# Designing a minibinder against an actinomycete ester cyclase

This site on an ester cyclase from Actinomycetes posed a problem of mixed chemistry. Its β-strands displayed small alanines beside bulky aromatic and aliphatic side chains, among arginines and acidic residues. A binder had to cover an uneven, greasy surface while accommodating charges of both signs.

Target sequence: MTVTSAASCAALVRRFYAEIWNRWDDALVDELLDAELVFRGSLGVRVRGRAGFRAYRDKIRAAFPDFHNELVEVVAYGERVAARLEYSGTCRGSVLGLPPTNRRVSYSGAAFFQLRAGRIARVWVLGDVDSLRRQLLQPAG

Starting minibinder, 64 residues: SLSIPQMLILAYIAVVPERAANGESDDDLDEEDADERFEEIIERAIEIVMRLVGPEEFSNRFLN

Predicted structure:
Amino acid sequence: MTVTSAASCAALVRRFYAEIWNRWDDALVDELLDAELVFRGSLGVRVRGRAGFRAYRDKIRAAFPDFHNELVEVVAYGERVAARLEYSGTCRGSVLGLPPTNRRVSYSGAAFFQLRAGRIARVWVLGDVDSLRRQLLQPAG
Amino acid sequence: SLSIPQMLILAYIAVVPERAANGESDDDLDEEDADERFEEIIERAIEIVMRLVGPEEFSNRFLN
């Protein structure tokens, strides 16, 4: 096992958000994510593997085609990375059991990463789902 | 004042070195043990923040 620096682990997490999420780059999923990934997103149940992650990301994209992750802080310790995010998007599809609203939402969260052999192996996202839900439920103007 | 995500990051930072100082190095763990440690550290950080802000405020917002 090659020892991976904290700086390179943080850089990998920055690429995860910048490329896989913010640019919807599908090819980098195989490069950046471990084949046995466990991804626990704030809007759903745990998903497993690259295919499970793609399905989750595609569901988010369908609900929020302009979904954006603003990475506010990143801290790395060995192969563990913690990140603070500001999420935003416009609701164009169903999410949280609610119909599309065309509302713009913005909410915050933290995400925790375990890297292994130069790839992301575990992710746990703790997003402010209550804030998201309240924004989606506001009466339409 | 600090947001709950900021508190989570700070609590995480406090827990990670504590686990390492107790002889729990990532270099010494197999994959299953490292996965357990990952969840334990995050669960501990969650506990710290829930104690600070109250479980209802945290659970209503960040757990599902």

The starting binder laid its first helix across target Ala82, Ala110 and Phe112, its second against target Trp124 and Arg122, and its third near target Asp128. All structures and binding effects described here were computed, and however reasonable they seem, none was measured. Each mutant was made from the best design so far and compared with it, and every mutation was in the binder.

Mutant 1. Ile9Met was predicted to leave binding about the same. In the first helix, isoleucine had touched target Ala82, Ala83 and Phe112. The longer methionine kept both alanines and reached target Glu73, Val75 and Arg84, but gave up Phe112. The exchange appeared to be an even one and was not adopted.

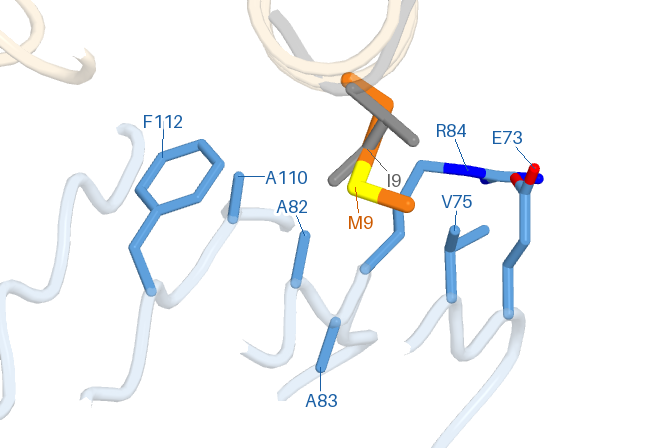
Ile9Met near target Val75, Ala82, Arg84 and Phe112, with the old side chain in gray, the new one in orange and target residues in blue. These views use one predicted model apiece and draw its polar contacts as dashes; a bond that most other predictions lack is treated as absent in the text.

Mutant 2. Phe38Leu was predicted to diminish binding greatly. From the second helix, the phenylalanine had spanned two target strands, touching Phe112 through Gln114 and Arg122 through Trp124. Leucine retained only Gln114 and Arg122, which suggested that it was too small to engage the target's aromatic residues.

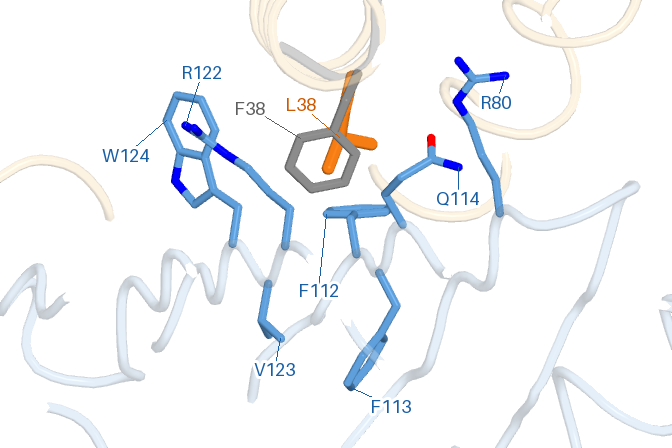
Phe38Leu beside target Phe112, Gln114, Arg122 and Trp124.

Mutant 3. For Phe62Ile, the predicted effect was neutral. The third-helix ring had rested on target Leu126, Gly127 and Asp128, which isoleucine only grazed. Contacts also shifted along the first helix, where binder Leu8 traded target Leu126 for Phe112. Either such shifts compensated or the ring contributed little, and Phe62 stayed.

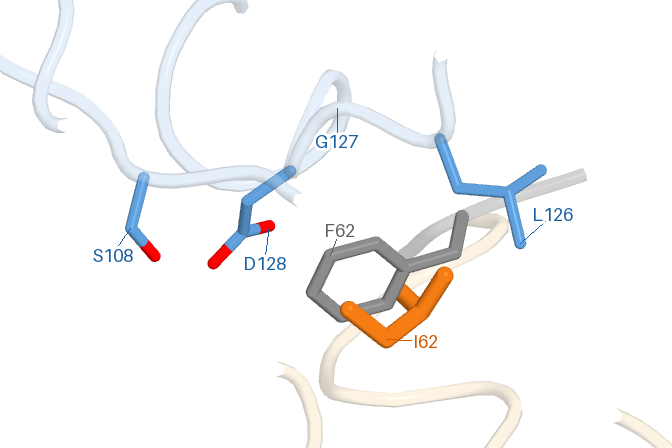
Phe62Ile next to target Leu126, Gly127 and Asp128.

Mutant 4. Ile9Val, Ile46Pro and Arg61Phe together made a far poorer predicted binder. It could not be placed reliably on the target, so its new contacts were unknown. Previously, binder Ile9 had touched target Ala82, Ala83 and Phe112, binder Ile46 had covered target Trp124 and Leu126, and binder Arg61 had formed a salt bridge with target Asp128. Proline may have disrupted the second helix, but its effect was not isolated.

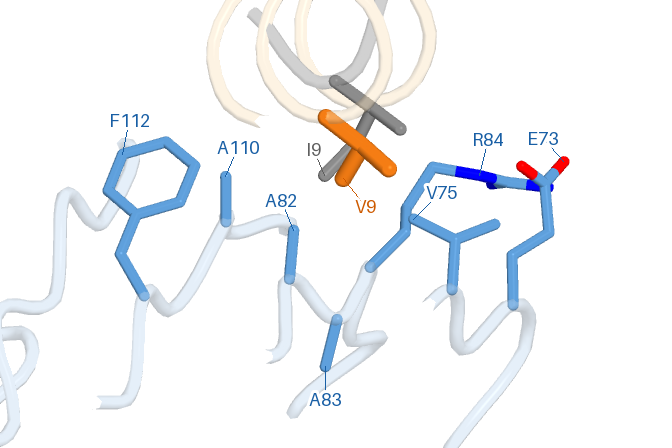
Ile9Val with target Ala82, Ala83 and Phe112.

Mutant 5. Ile42His was predicted to impair binding. Both side chains lay against target Phe112 and Trp124 from the second helix, so the polar imidazole was probably a worse match for that hydrophobic patch. Among other shifts, binder Asp35 lost its salt bridge to target Arg116.

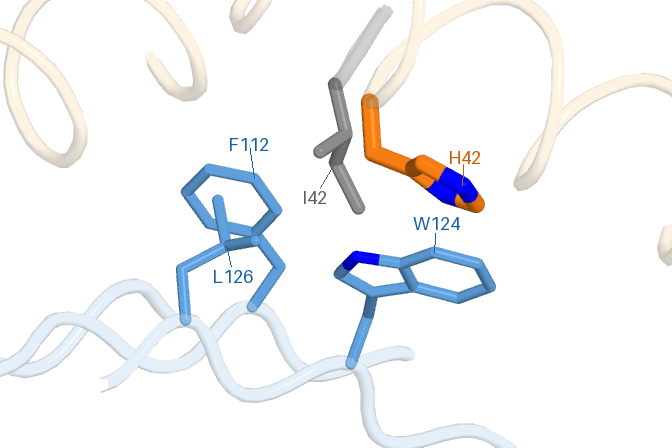
Ile42His against target Phe112, Trp124 and Leu126.

Mutant 6. Ile42Val was predicted to improve binding. Valine kept the contacts with target Phe112 and Trp124 while remaining nonpolar and shedding one carbon. That may have let the neighboring helix settle differently, as binder Leu8 gained target Phe112 and binder Ile9 left it for target Glu73 and Val75. This became the best design so far.

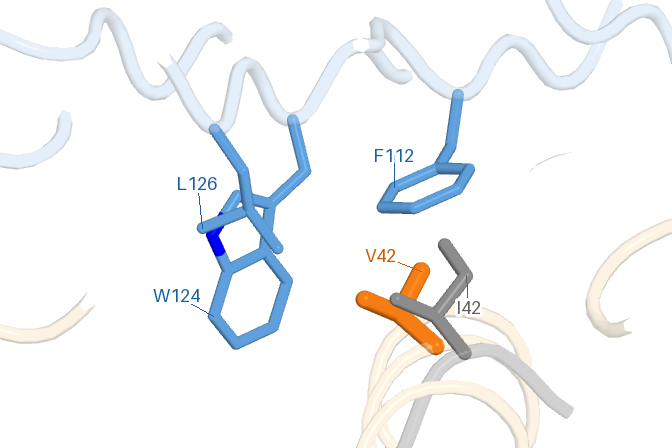
Ile42Val against target Phe112, Trp124 and Leu126.

Mutant 7. The predicted effect of Ile9Met, Asp35Gln and Asn60Arg was positive, and all three were carried forward. Met9 kept most of isoleucine's contacts, losing target Arg84. In the second helix, Gln35 replaced salt bridges to target Arg46 and Arg122 with a hydrogen bond to Arg122 and packing against it and target Val38. In the third, Arg60 formed a salt bridge with target Asp130, which asparagine had scarcely reached, though it also approached the positive target Arg134. No single mutation could be credited.

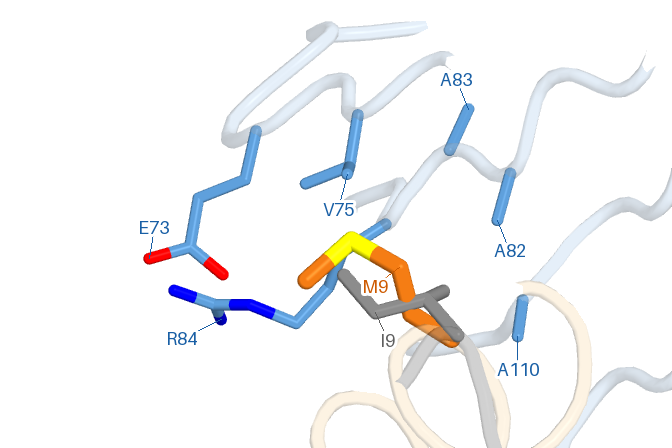
Ile9Met among target Glu73, Val75, Ala82 and Ala83.

Mutant 8. Pro17Lys was predicted to boost binding and was kept. Proline had only brushed target Arg80, whereas lysine lay against target Tyr77. Binder Val16 also gained Tyr77 and Arg80, although backbone hydrogen bonds to that arginine were lost. The benefit could have come from lysine's long hydrocarbon stem meeting the ring, or from removing a proline from the first helix.

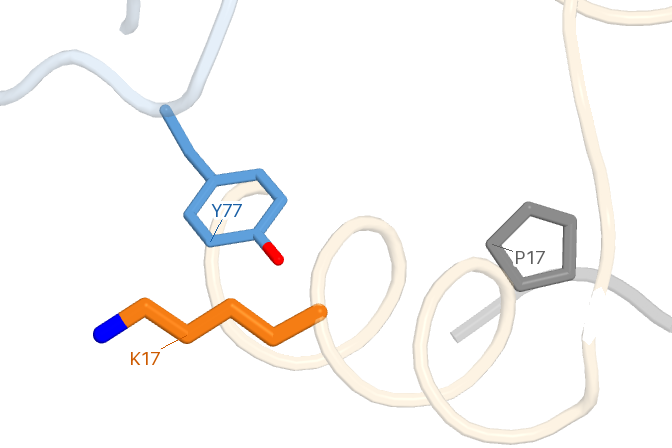
Pro17Lys near target Tyr77, with the old binder laid onto the new pose.

Mutant 9. Ala20Glu was predicted to be harmless, with no gain. Like alanine, this first-helix glutamate touched target Tyr77, and it added a hydrogen bond to it. Binder Gln35 meanwhile lost its hydrogen bond to target Arg122, possibly offsetting the new one. Ala20 was retained.

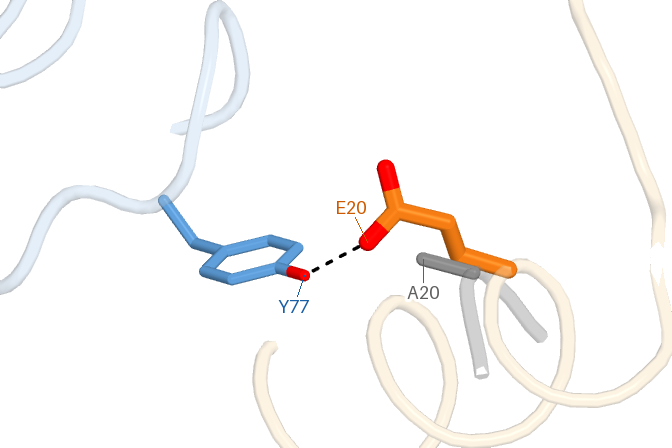
Ala20Glu beside target Tyr77.

Mutant 10. Arg37Lys made little difference to predicted binding and was not kept. The second-helix arginine had made only glancing contact with target Arg80, and lysine left a positive charge near it, so the local electrostatics probably changed little.

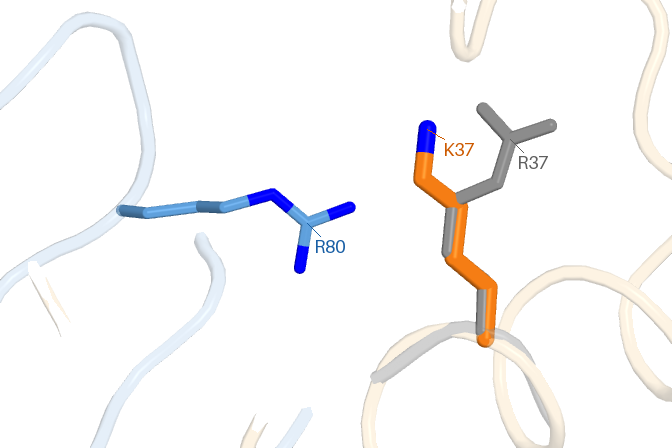
Arg37Lys near target Arg80.

Mutant 11. Combining Leu8Phe, Lys17Tyr and Glu39Gly was predicted to be very harmful. Phe8 lost leucine's contact with target Ala110, while Tyr17 stayed on target Tyr77 as lysine had. Gly39 gave up both a salt bridge to target Arg46 and packing on target Trp124, and may also have loosened the second helix. This mutant alone could not separate the possible causes.

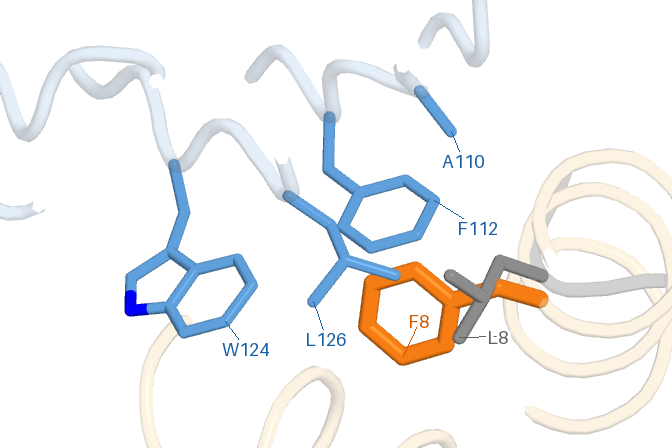
Leu8Phe with target Ala110, Phe112, Trp124 and Leu126.

Mutant 12. Val16Gln, Lys17Glu and Phe38Met were together predicted to impair binding severely. Gln16 made a hydrogen bond to target Arg80 but left target Tyr77, which Glu17 still touched. Met38 kept the target's aromatic residues but lost target Gln114, Arg122 and Val123. Losing the ring was a plausible cause, given Phe38Leu, although the other mutations may have contributed.

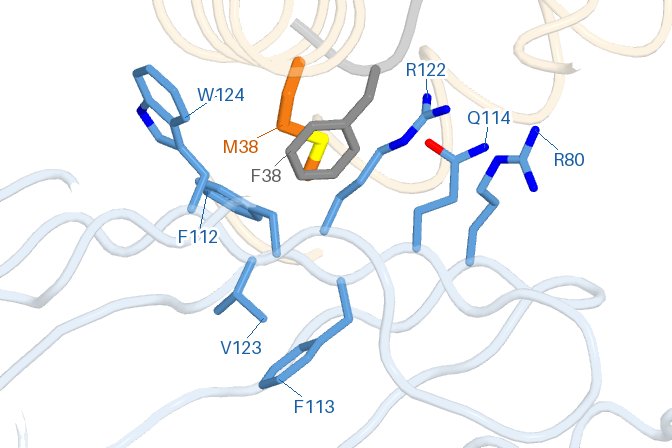
Phe38Met among target Phe112, Phe113, Gln114, Arg122 and Trp124.

Mutant 13. The reversion Gln35Asp left predicted binding essentially unchanged. Aspartate recovered the salt bridges to target Arg46 and Arg122 in place of glutamine's packing and hydrogen bond. Gln35 stayed, but seemed unnecessary for the gain in mutant 7. Since Ile9Met had also been neutral alone, Asn60Arg became the likeliest contributor, although it was never tested by itself.

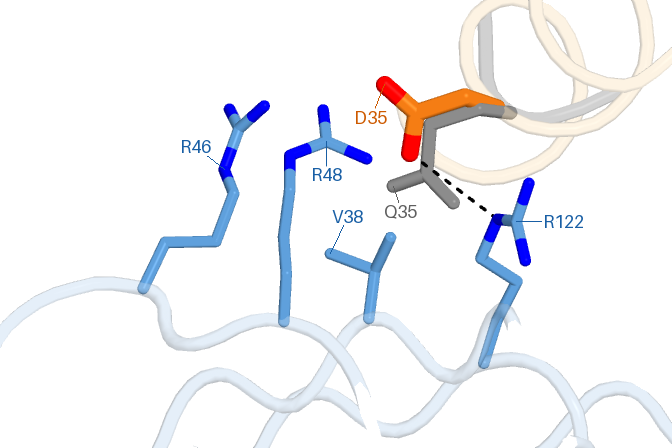
Gln35Asp near target Val38, Arg46 and Arg122.

Mutant 14. Leu8Phe on its own gave a much poorer predicted binder. In the first helix, leucine had fitted against target Ala110, Phe112 and Leu126. The ring again lost Ala110, and binder Ile13 again lost target Ala76 and Tyr77, suggesting that the extra bulk displaced the helix. This mutation could have accounted for mutant 11, leaving the effects of its companions there unresolved.

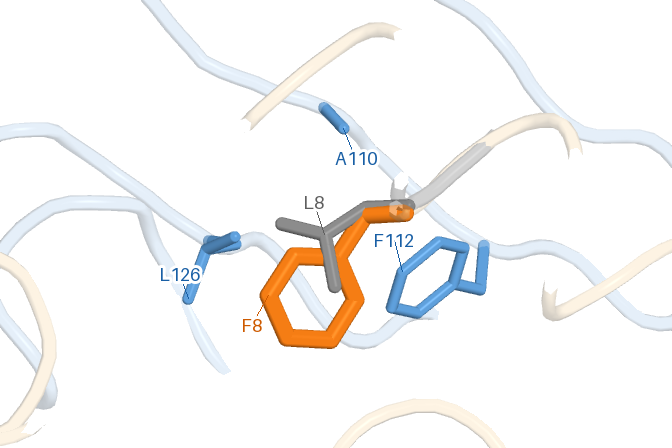
Leu8Phe against target Ala110, Phe112 and Leu126.

Mutant 15. For Pro5Trp, Gln6Glu and Val42Ile, the predicted effect was negative. Early in the first helix, Trp5 kept proline's contacts and spread onto target Ala110 and Leu126 through Asp128. Glu6 added a salt bridge to target Arg84 but sat near the like-charged target Glu73. Ile42 still touched target Phe112 and Trp124, while binder Arg60 lost target Asp130. That loss and the reversal of Ile42Val may have outweighed the added contacts.

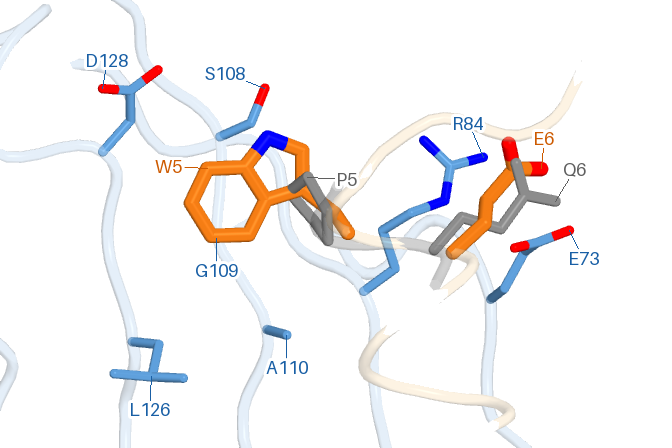
Pro5Trp and Gln6Glu near target Glu73, Arg84, Ala110 and Leu126.

Mutant 16. Pro5Gln, Tyr12Gln and Arg61Tyr were jointly predicted to diminish binding sharply. Gln5 kept proline's partners, target Arg84, Ser108 and Gly109. Binder Tyr12 had covered target Arg80 through Ala82 and Phe112 and hydrogen-bonded to the backbone of target Phe113, but glutamine kept only Phe112. Tyr61 still touched target Asp128, without arginine's salt bridge or its backbone hydrogen bond to target Val129. Either set of losses could have been costly.

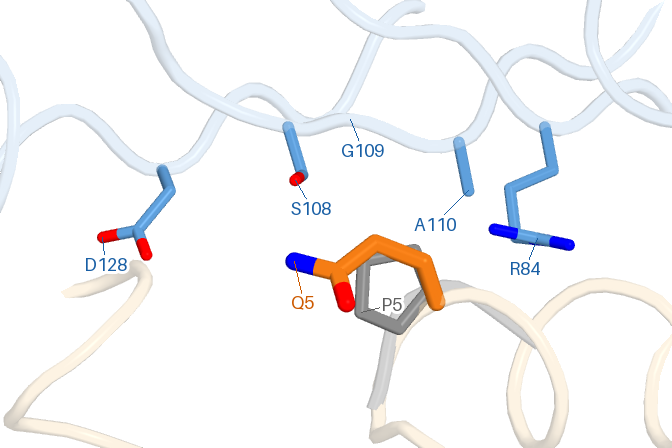
Pro5Gln beside target Arg84, Ser108 and Gly109.

Mutant 17. Ile13Val was predicted to have little effect and was not adopted. The shorter first-helix side chain held on to target Val75 but lost target Ala76, Tyr77 and Ala82. The contacts did not explain why this cost so little.

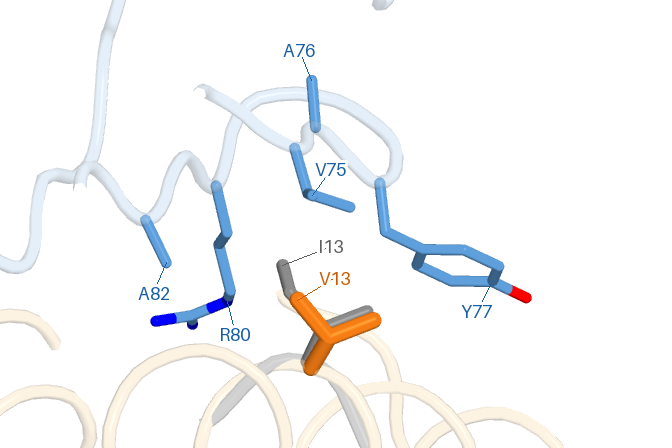
Ile13Val with target Val75, Ala76, Tyr77 and Ala82.

Mutant 18. Ser1Gly gave a comparable predicted binder. Neither residue made lasting contact with the target from the binder's N-terminal loop, and serine remained.

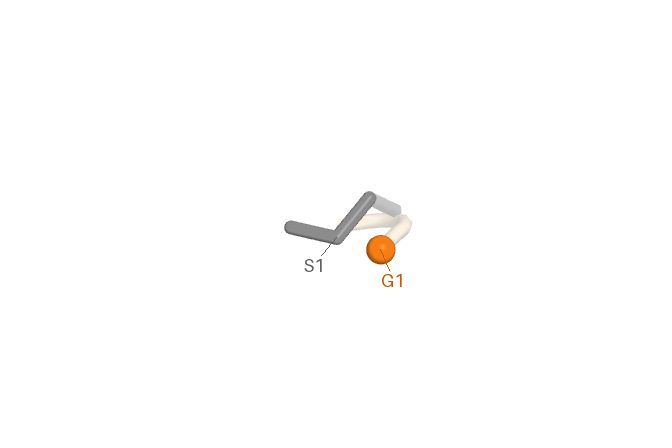
Ser1Gly, with no target residue close enough to be drawn.

The best design overall was mutant 8, which carried Ile9Met, Pro17Lys, Asp35Gln, Ile42Val and Asn60Arg. It was a far better predicted binder than the start, and its interface was modelled with confidence.

Final sequence: SLSIPQMLMLAYIAVVKERAANGESDDDLDEEDAQERFEEIVERAIEIVMRLVGPEEFSRRFLN

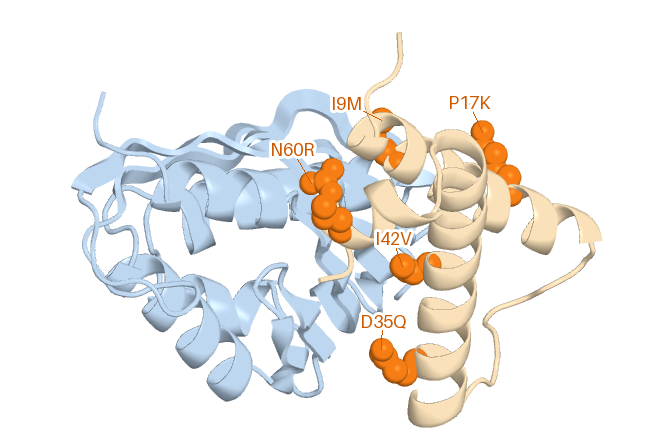
The whole final complex, with the target in pale blue, the binder in pale orange and side chains that differ from the start as orange spheres.

The predictions favored a closely sized hydrophobic core over target Ala110, Phe112, Trp124 and Leu126. In the binder, that meant leucine at position 8, phenylalanine at 38 and a small, nonpolar valine at 42. Beyond the core, they favored lysine over proline at binder position 17, beside target Tyr77. Binder Tyr12, and binder Arg60 and Arg61 facing target Asp130 and Asp128, also looked worth keeping, though that evidence came only from combined mutations. Binder positions 1, 9, 13, 20, 35, 37 and 62 tolerated the alternatives tried. The changes to avoid were a bulky ring at 8, loss of the ring at 38, histidine at 42 and, less certainly, proline or glycine within the second helix. Extra contacts did not reliably improve predicted binding, and the fit of the core side chains appeared to matter more.